# Side-chain changes in a nanobody modelled against a bacterial DNA methyltransferase repair-family domain

The target is a bacterial methylated-DNA-[protein]-cysteine S-methyltransferase DNA binding domain-containing protein, possibly one domain of it: MSFSSAVIDIVRSIPRGSVASYGQIAIMAGNPRGARGVVWILRSSSRKYDLPWHRVLRVDGCIALRSGDGREEQISLLEAEGVPAPAGRVDMLTYRWNPRKMQNS

The starting binder is a nanobody (VHH): QVQLQESGGGLVQAGGSLRLSCAASGYTSRILITGWYRQAPGKEREFVAAIFSSGATDYADSVKGRFTISRDNAKNTVYLQMNSLKPEDTAVYYCAANRIGDTRISYWGQGTQVTVSS

The predicted pose of the binder on its target:
């Protein structure tokens, strides 16, 4: 499986109302040093694959996109999902996706 | 529809080893994550280990260095090699799988008992 395919599959699986960091995605995709690659894949592939790119942030909770280059859209999409992003920062302690969390069937 | 069947559980002395198997059948091509969870008597089910379709692995802190998860794609089987077993590892071990796009575990096995005696 390619790194790009793994990133796409993992990002698609981030729940509504949760977020993940670029580094978290890179680790899950099998390349712990691949965070910049994740940024590039989301930029190049999110429209094509209808990815929830807005759920991916920096590890400190800050939106990496600049004003006029998707930042305001990302904030709006996060807040529509109930994820506050005041001044472009999300509380990662509260909202970071934890795929270890499972419920009994 | 995917079915998960665990095997390899049993009774072992502290310090010993066991290998658990989770055989998957049915429509397995969209599984993103396969993992192991365990439940001791009177406790909640807890995460043990997972392997992603990418081959990336994740472990609970309590088992790091002792347990190894692996996959044989030809057999649609995920293994949990458990070394240096302790009495606190005693539990029913469950295989679990998430599909691409599912936010919760999509499938559970029925469980296999592991008992570690001192």
């Amino acid at each position: 499986m390619s790194f790009s395919s793994a990133v796409i599959d993992i990002v698609r699986s981030i729940p509504r109302g949760s977020v993940a960091s670029y580094g978290q995605i890179a680790i899950m995709a099998g390349n712990p040093r691949g965070a910049r690659g994740v940024v590039w894949i989301l930029r190049s592939s999110s429209r094509k694959y209808d990815l929830p790119w807005h759920r991916v942030l920096r590890v400190d909770g800050c939106i990496a996109l600049r004003s006029g280059d998707g930042r305001e859209e990302q904030i709006s999409l996060l807040e529509a999902e109930g994820v506050p992003a005041p001044a472009g920062r999300v509380d990662m302690l509260t909202y970071r996706w934890n795929p270890r969390k499972m419920q009994n069937s | 529809q995917v079915q998960l069947q665990e095997s390899g559980g049993g009774l072992v002395q502290a310090g010993g080893s066991l290998r658990l198997s989770c055989a998957a059948s049915g429509y397995t091509s969209r599984i993103l994550i396969t993992g192991w969870y365990r439940q001791a008597p009177g406790k909640e089910r807890e995460f043990v280990a997972a392997i992603f379709s990418s081959g990336a692995t994740d472990y609970a802190d309590s088992v790091k260095g002792r347990f190894t998860i692996s996959r044989d794609n030809a057999k649609n089987t995920v293994y949990l090699q458990m070394n240096s077993l302790k009495p606190e590892d005693t539990a029913v071990y469950y295989c679990a799988a998430n599909r691409i796009g599912d936010t919760r575990i999509s499938y559970w096995g029925q469980g296999t008992q592991v008992t570690v005696s001192s």

The site comprises helical target residues Ala6, Asp9, Ile10, Arg12, Ser13 and Ile27 to Ala29, together with loop residues Met1, Pro15, Gly30, Trp97 and Pro99 to Ser105. All structures and binding outcomes here are computed, and none comes from experiment.

Numbering is sequential along each chain, without an antibody scheme. Mutations always refer to the binder. Each variant is compared with the parent, the best design up to that point. The first parent is the starting nanobody, which cannot be placed reliably on the target.

## 1. Phe52→Gly

This mutation removes an aromatic side chain from CDR2, whose contacts are undefined in the parent. The variant ranks lower. It also lacks a reliable placement, so no particular interaction explains the loss.

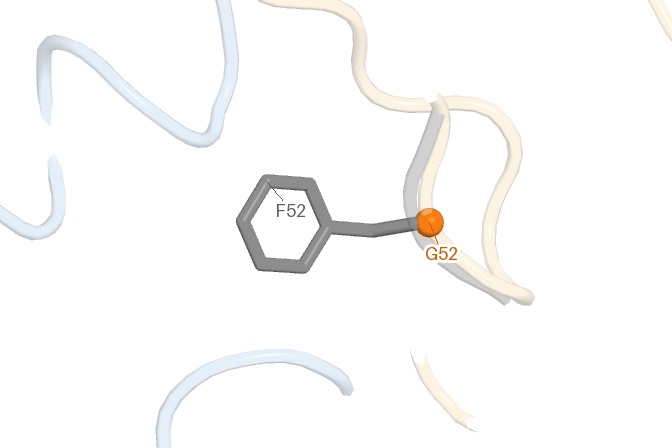
Phe52→Gly is shown superposed, with no target residue near enough to draw; close-ups show old side chains in gray, new ones in orange and target residues in blue. Here and below, any dashes link polar atoms that lie close in one sampled model; the description keeps to bonds found in a majority of the models.

## 2. Leu32→Asp

A hydrophobic CDR1 residue with no assignable partner becomes an acid. The change is expected to hurt. The binding mode remains unresolved and offers no structural explanation.

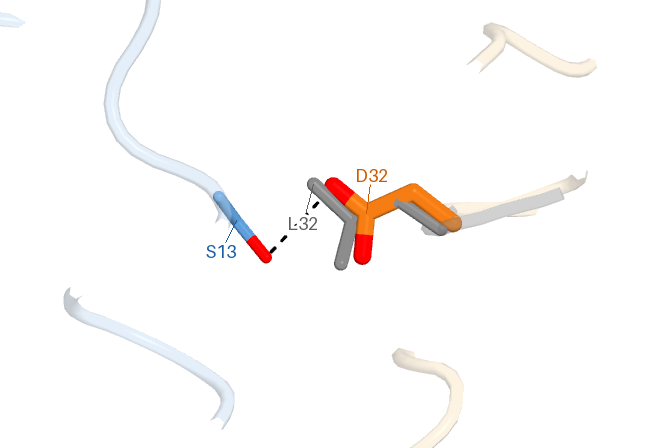
Leu32→Asp is superposed near target Ser13.

## 3. Ile100→Leu

Ile100 in CDR3, also without defined contacts, is exchanged for its isomer. The variant is predicted to bind worse. Branching may matter here, but neither complex is certain enough to show how.

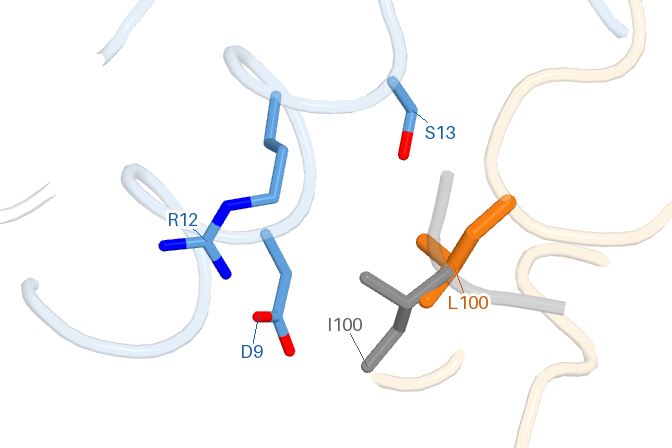
Ile100→Leu is shown with target Asp9, Arg12 and Ser13.

## 4. Asn98→Phe and Arg104→Glu

Two CDR3 residues without known partners change together, adding a ring and reversing a charge. The variant ranks far higher and becomes the parent.

A defined complex emerges, with binder Phe98 against target Met102 and binder Glu104 grazing target Gln103. Losing a positive charge may ease the approach to a surface bearing arginine and lysine, but this variant cannot separate the two mutations.

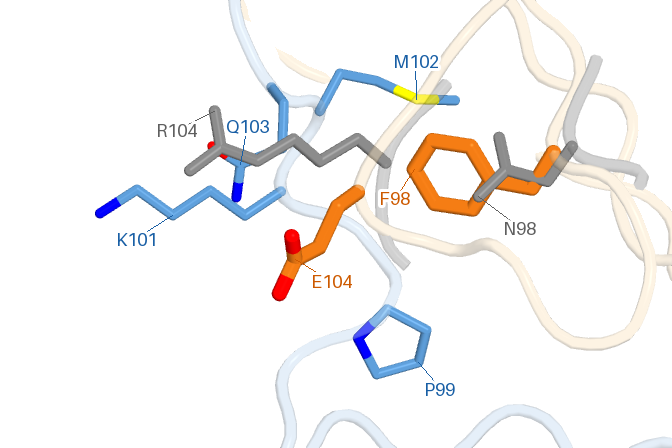
Asn98→Phe and Arg104→Glu are shown with target Pro99, Lys101, Met102 and Gln103.

## 5. Phe98→Leu

The CDR3 ring resting on target Met102 gives way to an aliphatic side chain. This is predicted to be damaging. Leu98 keeps no consistent contact with the target, suggesting that hydrophobicity alone does not suit this position.

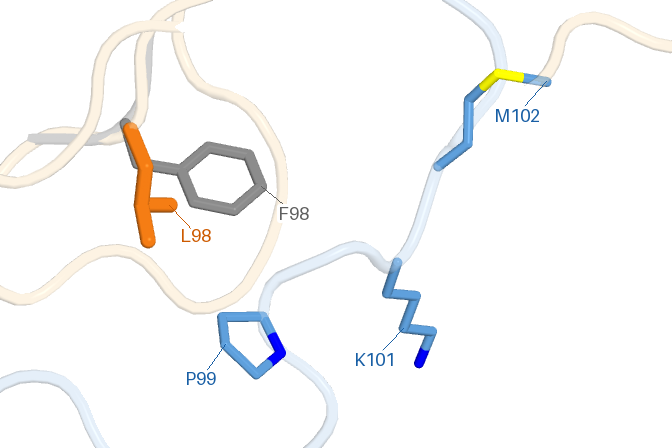
Phe98→Leu is shown with target Pro99, Lys101 and Met102.

## 6. Phe52→Leu

In the parent, CDR2 Phe52 lies against target Met28. With leucine in its place, the nanobody is predicted to bind far worse and loses its defined placement. A flat ring probably covers the methionine in a way that a smaller, branched side chain cannot.

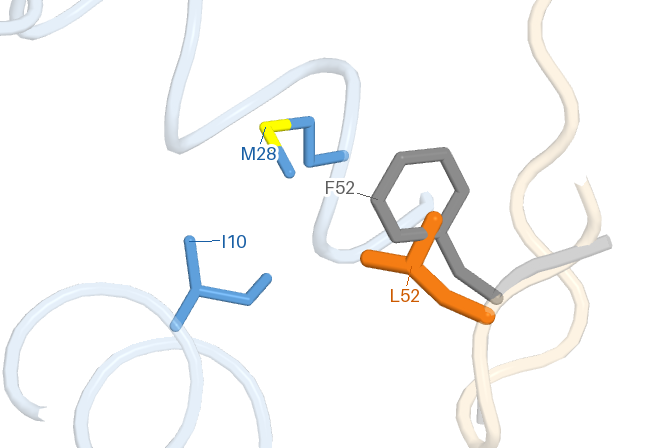
Phe52→Leu is shown with target Ile10 and Met28.

## 7. Ile33→Leu and Thr103→Gly

CDR1 Ile33 brushes target Pro99, while CDR3 Thr103 sits against target Ser13. The double mutation ranks lower.

Binder Leu33 meets target Pro99 more fully and binder Phe98 gains target Trp97, but Gly103 only skims target Ser13, Pro15 and Trp97. Lost threonine packing or a looser loop may outweigh the gains, although neither mutation is tested alone.

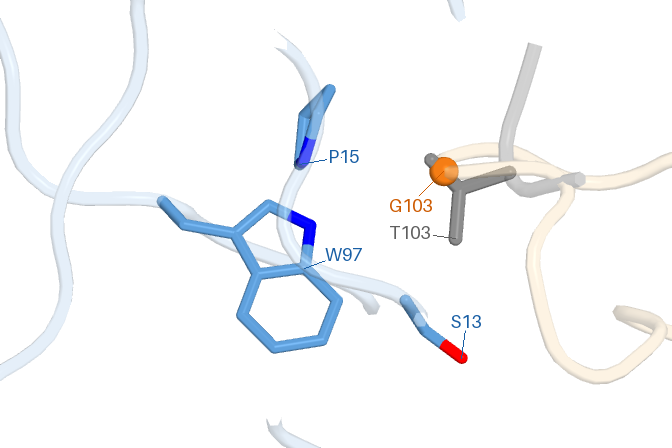
Thr103→Gly is shown with target Ser13, Pro15 and Trp97.

## 8. Asp58→Gly

CDR2 Asp58 forms a salt bridge with target Arg100, and glycine removes the carboxylate. The mutation is expected to hurt severely. The variant has no dependable orientation, consistent with the charge pair anchoring the target's C-terminal loop.

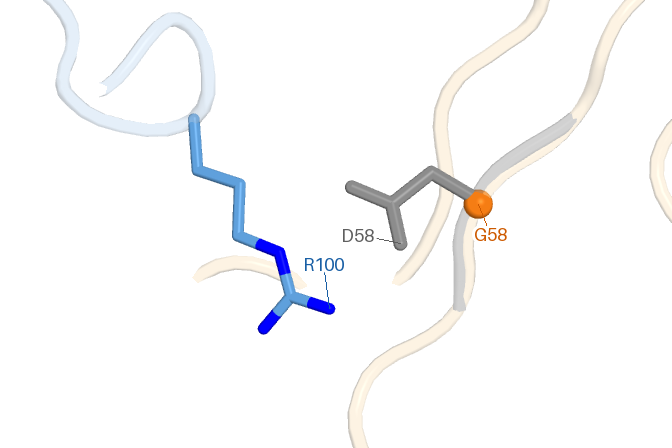
Asp58→Gly is superposed on the parent complex beside target Arg100.

## 9. Leu32→Phe and Tyr59→Glu

CDR1 Leu32 contacts target Asp9, and the backbone of CDR2 Tyr59 hydrogen-bonds to target Arg100. Together the mutations rank far lower, and the complex becomes uncertain. Phenylalanine might crowd the target helix, or glutamate might disturb the strand presenting that backbone bond; their effects cannot be separated.

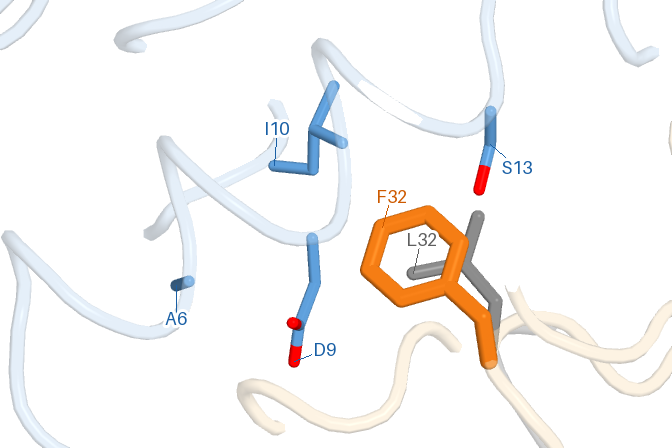
Leu32→Phe is shown with target Ala6, Asp9, Ile10 and Ser13.

## 10. Ile100→His

Histidine replaces the CDR3 isoleucine lying against target Asp9. The change is predicted to be highly damaging, leaving no trustworthy placement. Since leucine also ranks lower here, the position may need the compact, β-branched shape of isoleucine.

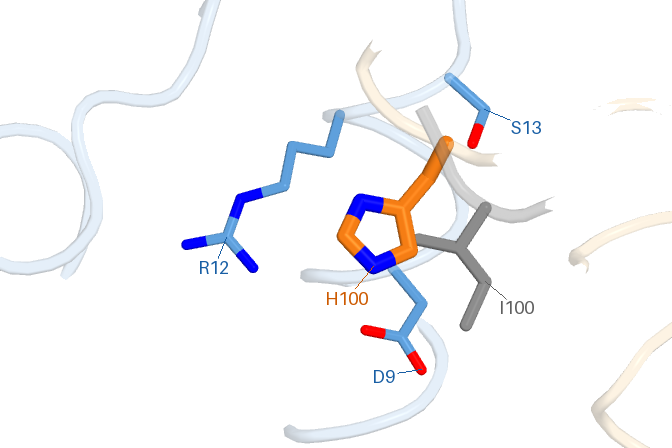
Ile100→His is shown with target Asp9, Arg12 and Ser13.

## 11. Gly101→Asn

CDR3 Gly101 hydrogen-bonds through its backbone to target Ser13. Adding an asparagine side chain gives a variant predicted to bind much worse. Its orientation is unresolved, perhaps because this parent's loop cannot accommodate the side chain so near the helix.

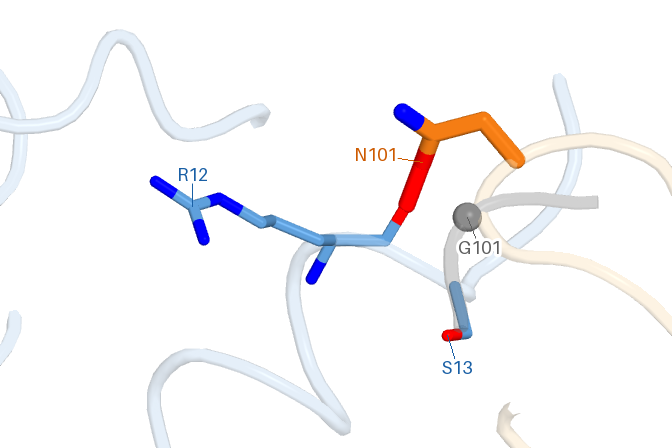
Gly101→Asn is shown with target Arg12 and Ser13.

## 12. Ser53→Phe and Phe98→Lys

CDR2 Ser53 touches target Met1, and CDR3 Phe98 lies on target Met102. This pair of mutations is expected to hurt greatly.

The nanobody shifts, with Phe53 spreading over target Met1, Ala6, Asp9 and Ile10, and Lys98 hydrogen-bonding to the backbone of target Pro99. Binder Arg45, Phe52 and Glu104 gain packing against target Met102, Pro99 and Gln103, respectively. The added contacts do not explain the result, though the bulky ring or the new charge may force a poorer fit.

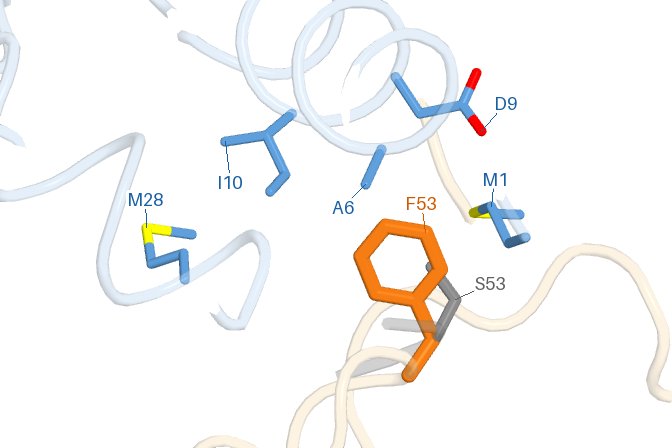
Ser53→Phe is shown with target Met1, Ala6, Asp9, Ile10 and Met28.

## 13. Arg99→Leu

CDR3 Arg99, in only marginal contact with target Ser13, becomes neutral and hydrophobic. The mutation is predicted to be advantageous and is carried forward. Leu99 has the same faint contact, so the benefit may come from reduced positive charge or a better-organized loop.

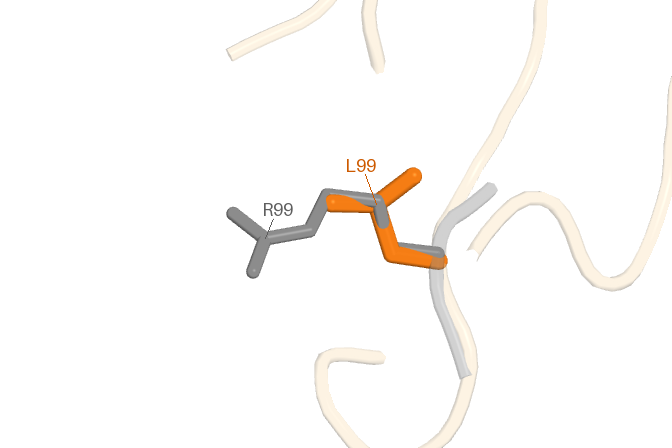
Arg99→Leu is shown, with no target residue near enough to draw.

## 14. Asp58→Tyr

The CDR2 acid paired with target Arg100 is exchanged for an aromatic residue. The variant ranks far lower and has no settled binding mode. Tyrosine can stack against arginine, but the similar result with glycine suggests that the negative charge is what matters.

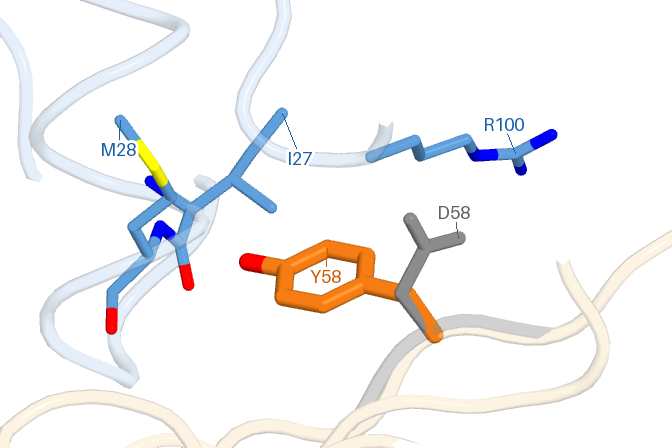
Asp58→Tyr is superposed on the parent complex with target Ile27, Met28 and Arg100.

## 15. Phe98→Asn

This mutation restores the starting residue where CDR3 meets target Met102. It is expected to help, and the variant becomes the parent, retaining Leu99 and Glu104.

Asn98 still contacts target Met102, while binder Leu32 gains target Ile10 and binder Ser106 gains target Gln103. The small amide may let neighboring residues settle closer. The gain in variant 4 therefore probably owes more to Arg104→Glu, although the presence of Leu99 makes this comparison indirect.

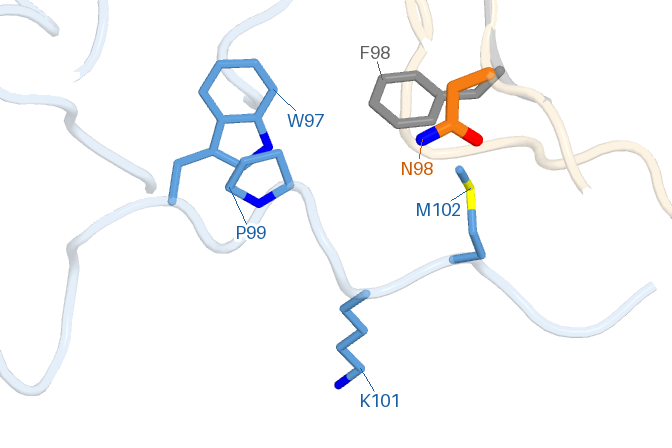
Phe98→Asn is shown with target Trp97, Pro99, Lys101 and Met102.

## 16. Phe52→His

CDR2 Phe52 now spans target Met28 and Pro99, and histidine offers a smaller, polar ring. The nanobody is predicted to bind far worse, with no reliable placement. Taken with the leucine result, this suggests that the patch needs a ring that is both large and nonpolar.

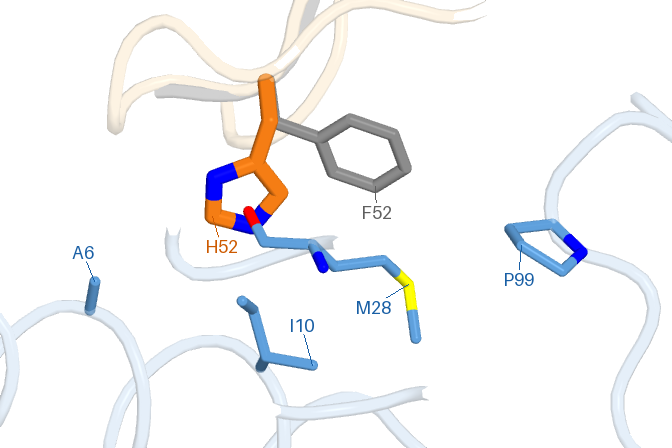
Phe52→His is superposed on the parent complex with target Ala6, Ile10, Met28 and Pro99.

## 17. Phe52→Tyr and Glu104→Trp

CDR2 Phe52 contacts target Met28 and Pro99, while CDR3 Glu104 lightly touches target Pro15 and Gln103. The combination ranks lower.

Binder Tyr52 keeps target Met28 but loses Pro99, and binder Trp104 covers target Pro15, Trp97, Lys101 and Gln103. The hydroxyl may be unwelcome in a nonpolar patch, or the indole too bulky, but neither effect is isolated.

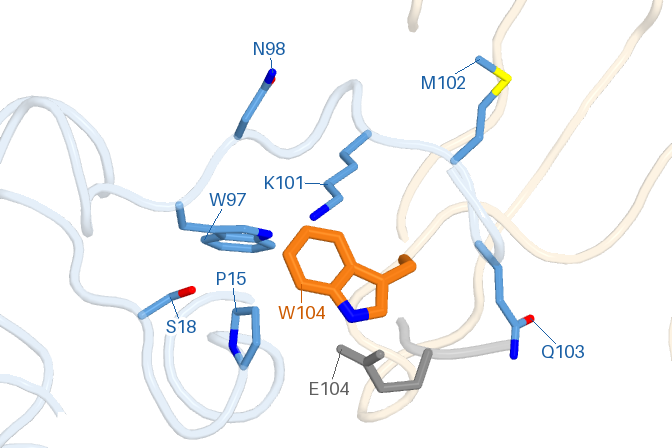
Glu104→Trp is superposed with target Pro15, Ser18, Trp97, Asn98, Lys101, Met102 and Gln103.

## 18. Gly101→Asn

The mutation of variant 11 is applied to a parent with Asn98 and Leu99, where Gly101 again bonds through its backbone to target Ser13. It is predicted to be tolerated, ranking about level, and is not retained.

Asn101 preserves that bond and contacts target Arg12. Binder Ile100 also reaches target Arg12, and binder Ile33 gains target Pro99. Tolerance at this position apparently depends on the neighboring CDR3 residues.

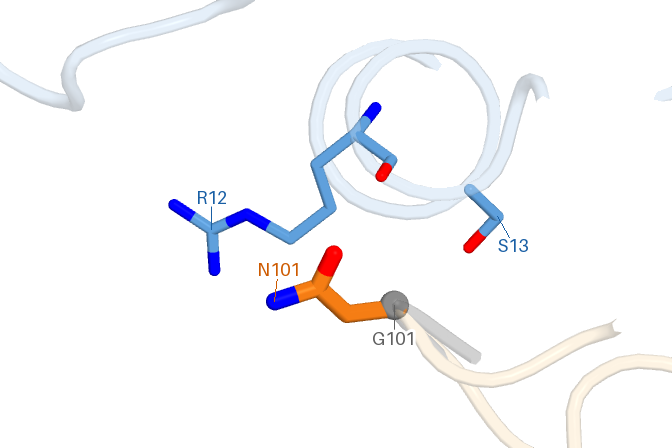
Gly101→Asn is shown beside target Arg12 and Ser13.

## 19. Glu104→Tyr

Tyrosine replaces the CDR3 glutamate that skims target Pro15 and Gln103. Predicted binding is essentially unchanged, and the parent stays.

Tyr104 lies against target Pro15 and hydrogen-bonds to the backbone of target Arg16. These contacts may offset the lost charge, or the main requirement may simply be the absence of the original arginine.

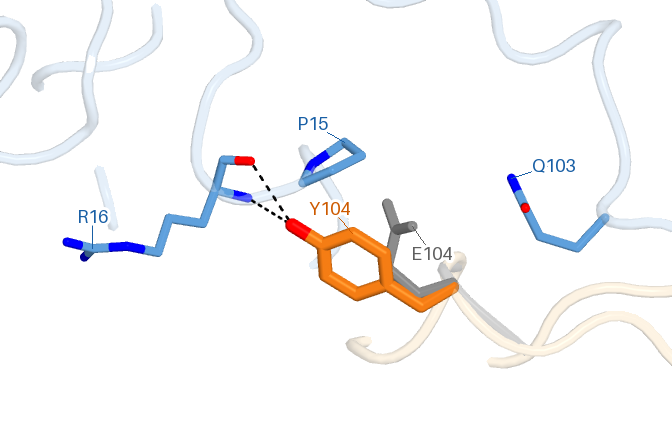
Glu104→Tyr is shown with target Pro15, Arg16 and Gln103.

## The best design and what the target favors

The best design is variant 15, carrying Arg99→Leu and Arg104→Glu: QVQLQESGGGLVQAGGSLRLSCAASGYTSRILITGWYRQAPGKEREFVAAIFSSGATDYADSVKGRFTISRDNAKNTVYLQMNSLKPEDTAVYYCAANLIGDTEISYWGQGTQVTVSS

It ranks far higher than the starting nanobody, and its interface is predicted with confidence.

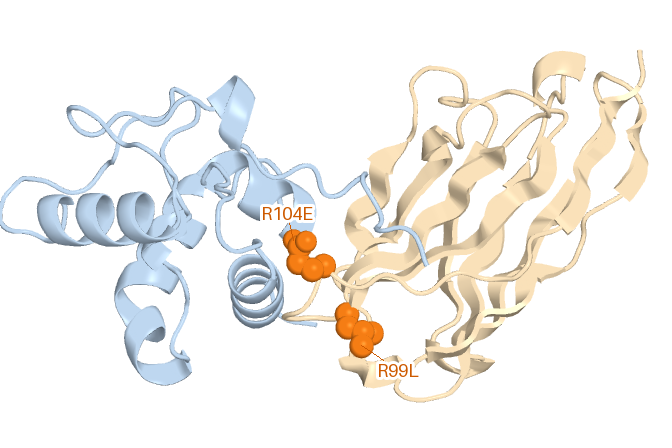
The final complex is shown with the target in pale blue, the binder in pale orange and side chains differing from the start as orange spheres.

The predictions favor a binder that grips the target's helices and C-terminal loop together. The best-supported requirements are a large nonpolar ring at binder position 52, against target Met28 and Pro99, and an acid at position 58, paired with target Arg100. Binder Ser54 and Ala56 add contacts around target Met28, while Tyr37, Phe47 and the Tyr59 backbone help hold target Arg100.

Target Met102 is surrounded by binder Ile33, Tyr37, Ala96, Asn98, Ser106 and Trp108, with the last two also hydrogen-bonding to the backbone of target Gln103. At binder position 98, asparagine is preferred to phenylalanine, and phenylalanine to leucine. Along the target's first helix, the models favor aliphatic binder Leu32 and Ile100 beside target Asp9, with hydrogen bonds from the Gly101 backbone and Thr103 to target Ser13.

The modelled results argue against arginine at binder position 99 and probably at 104, where glutamate and tyrosine rank alike. They also discourage replacing Phe52, Asp58 or Ile100, and adding bulk merely to touch more of the target, since several variants gain contacts without ranking higher.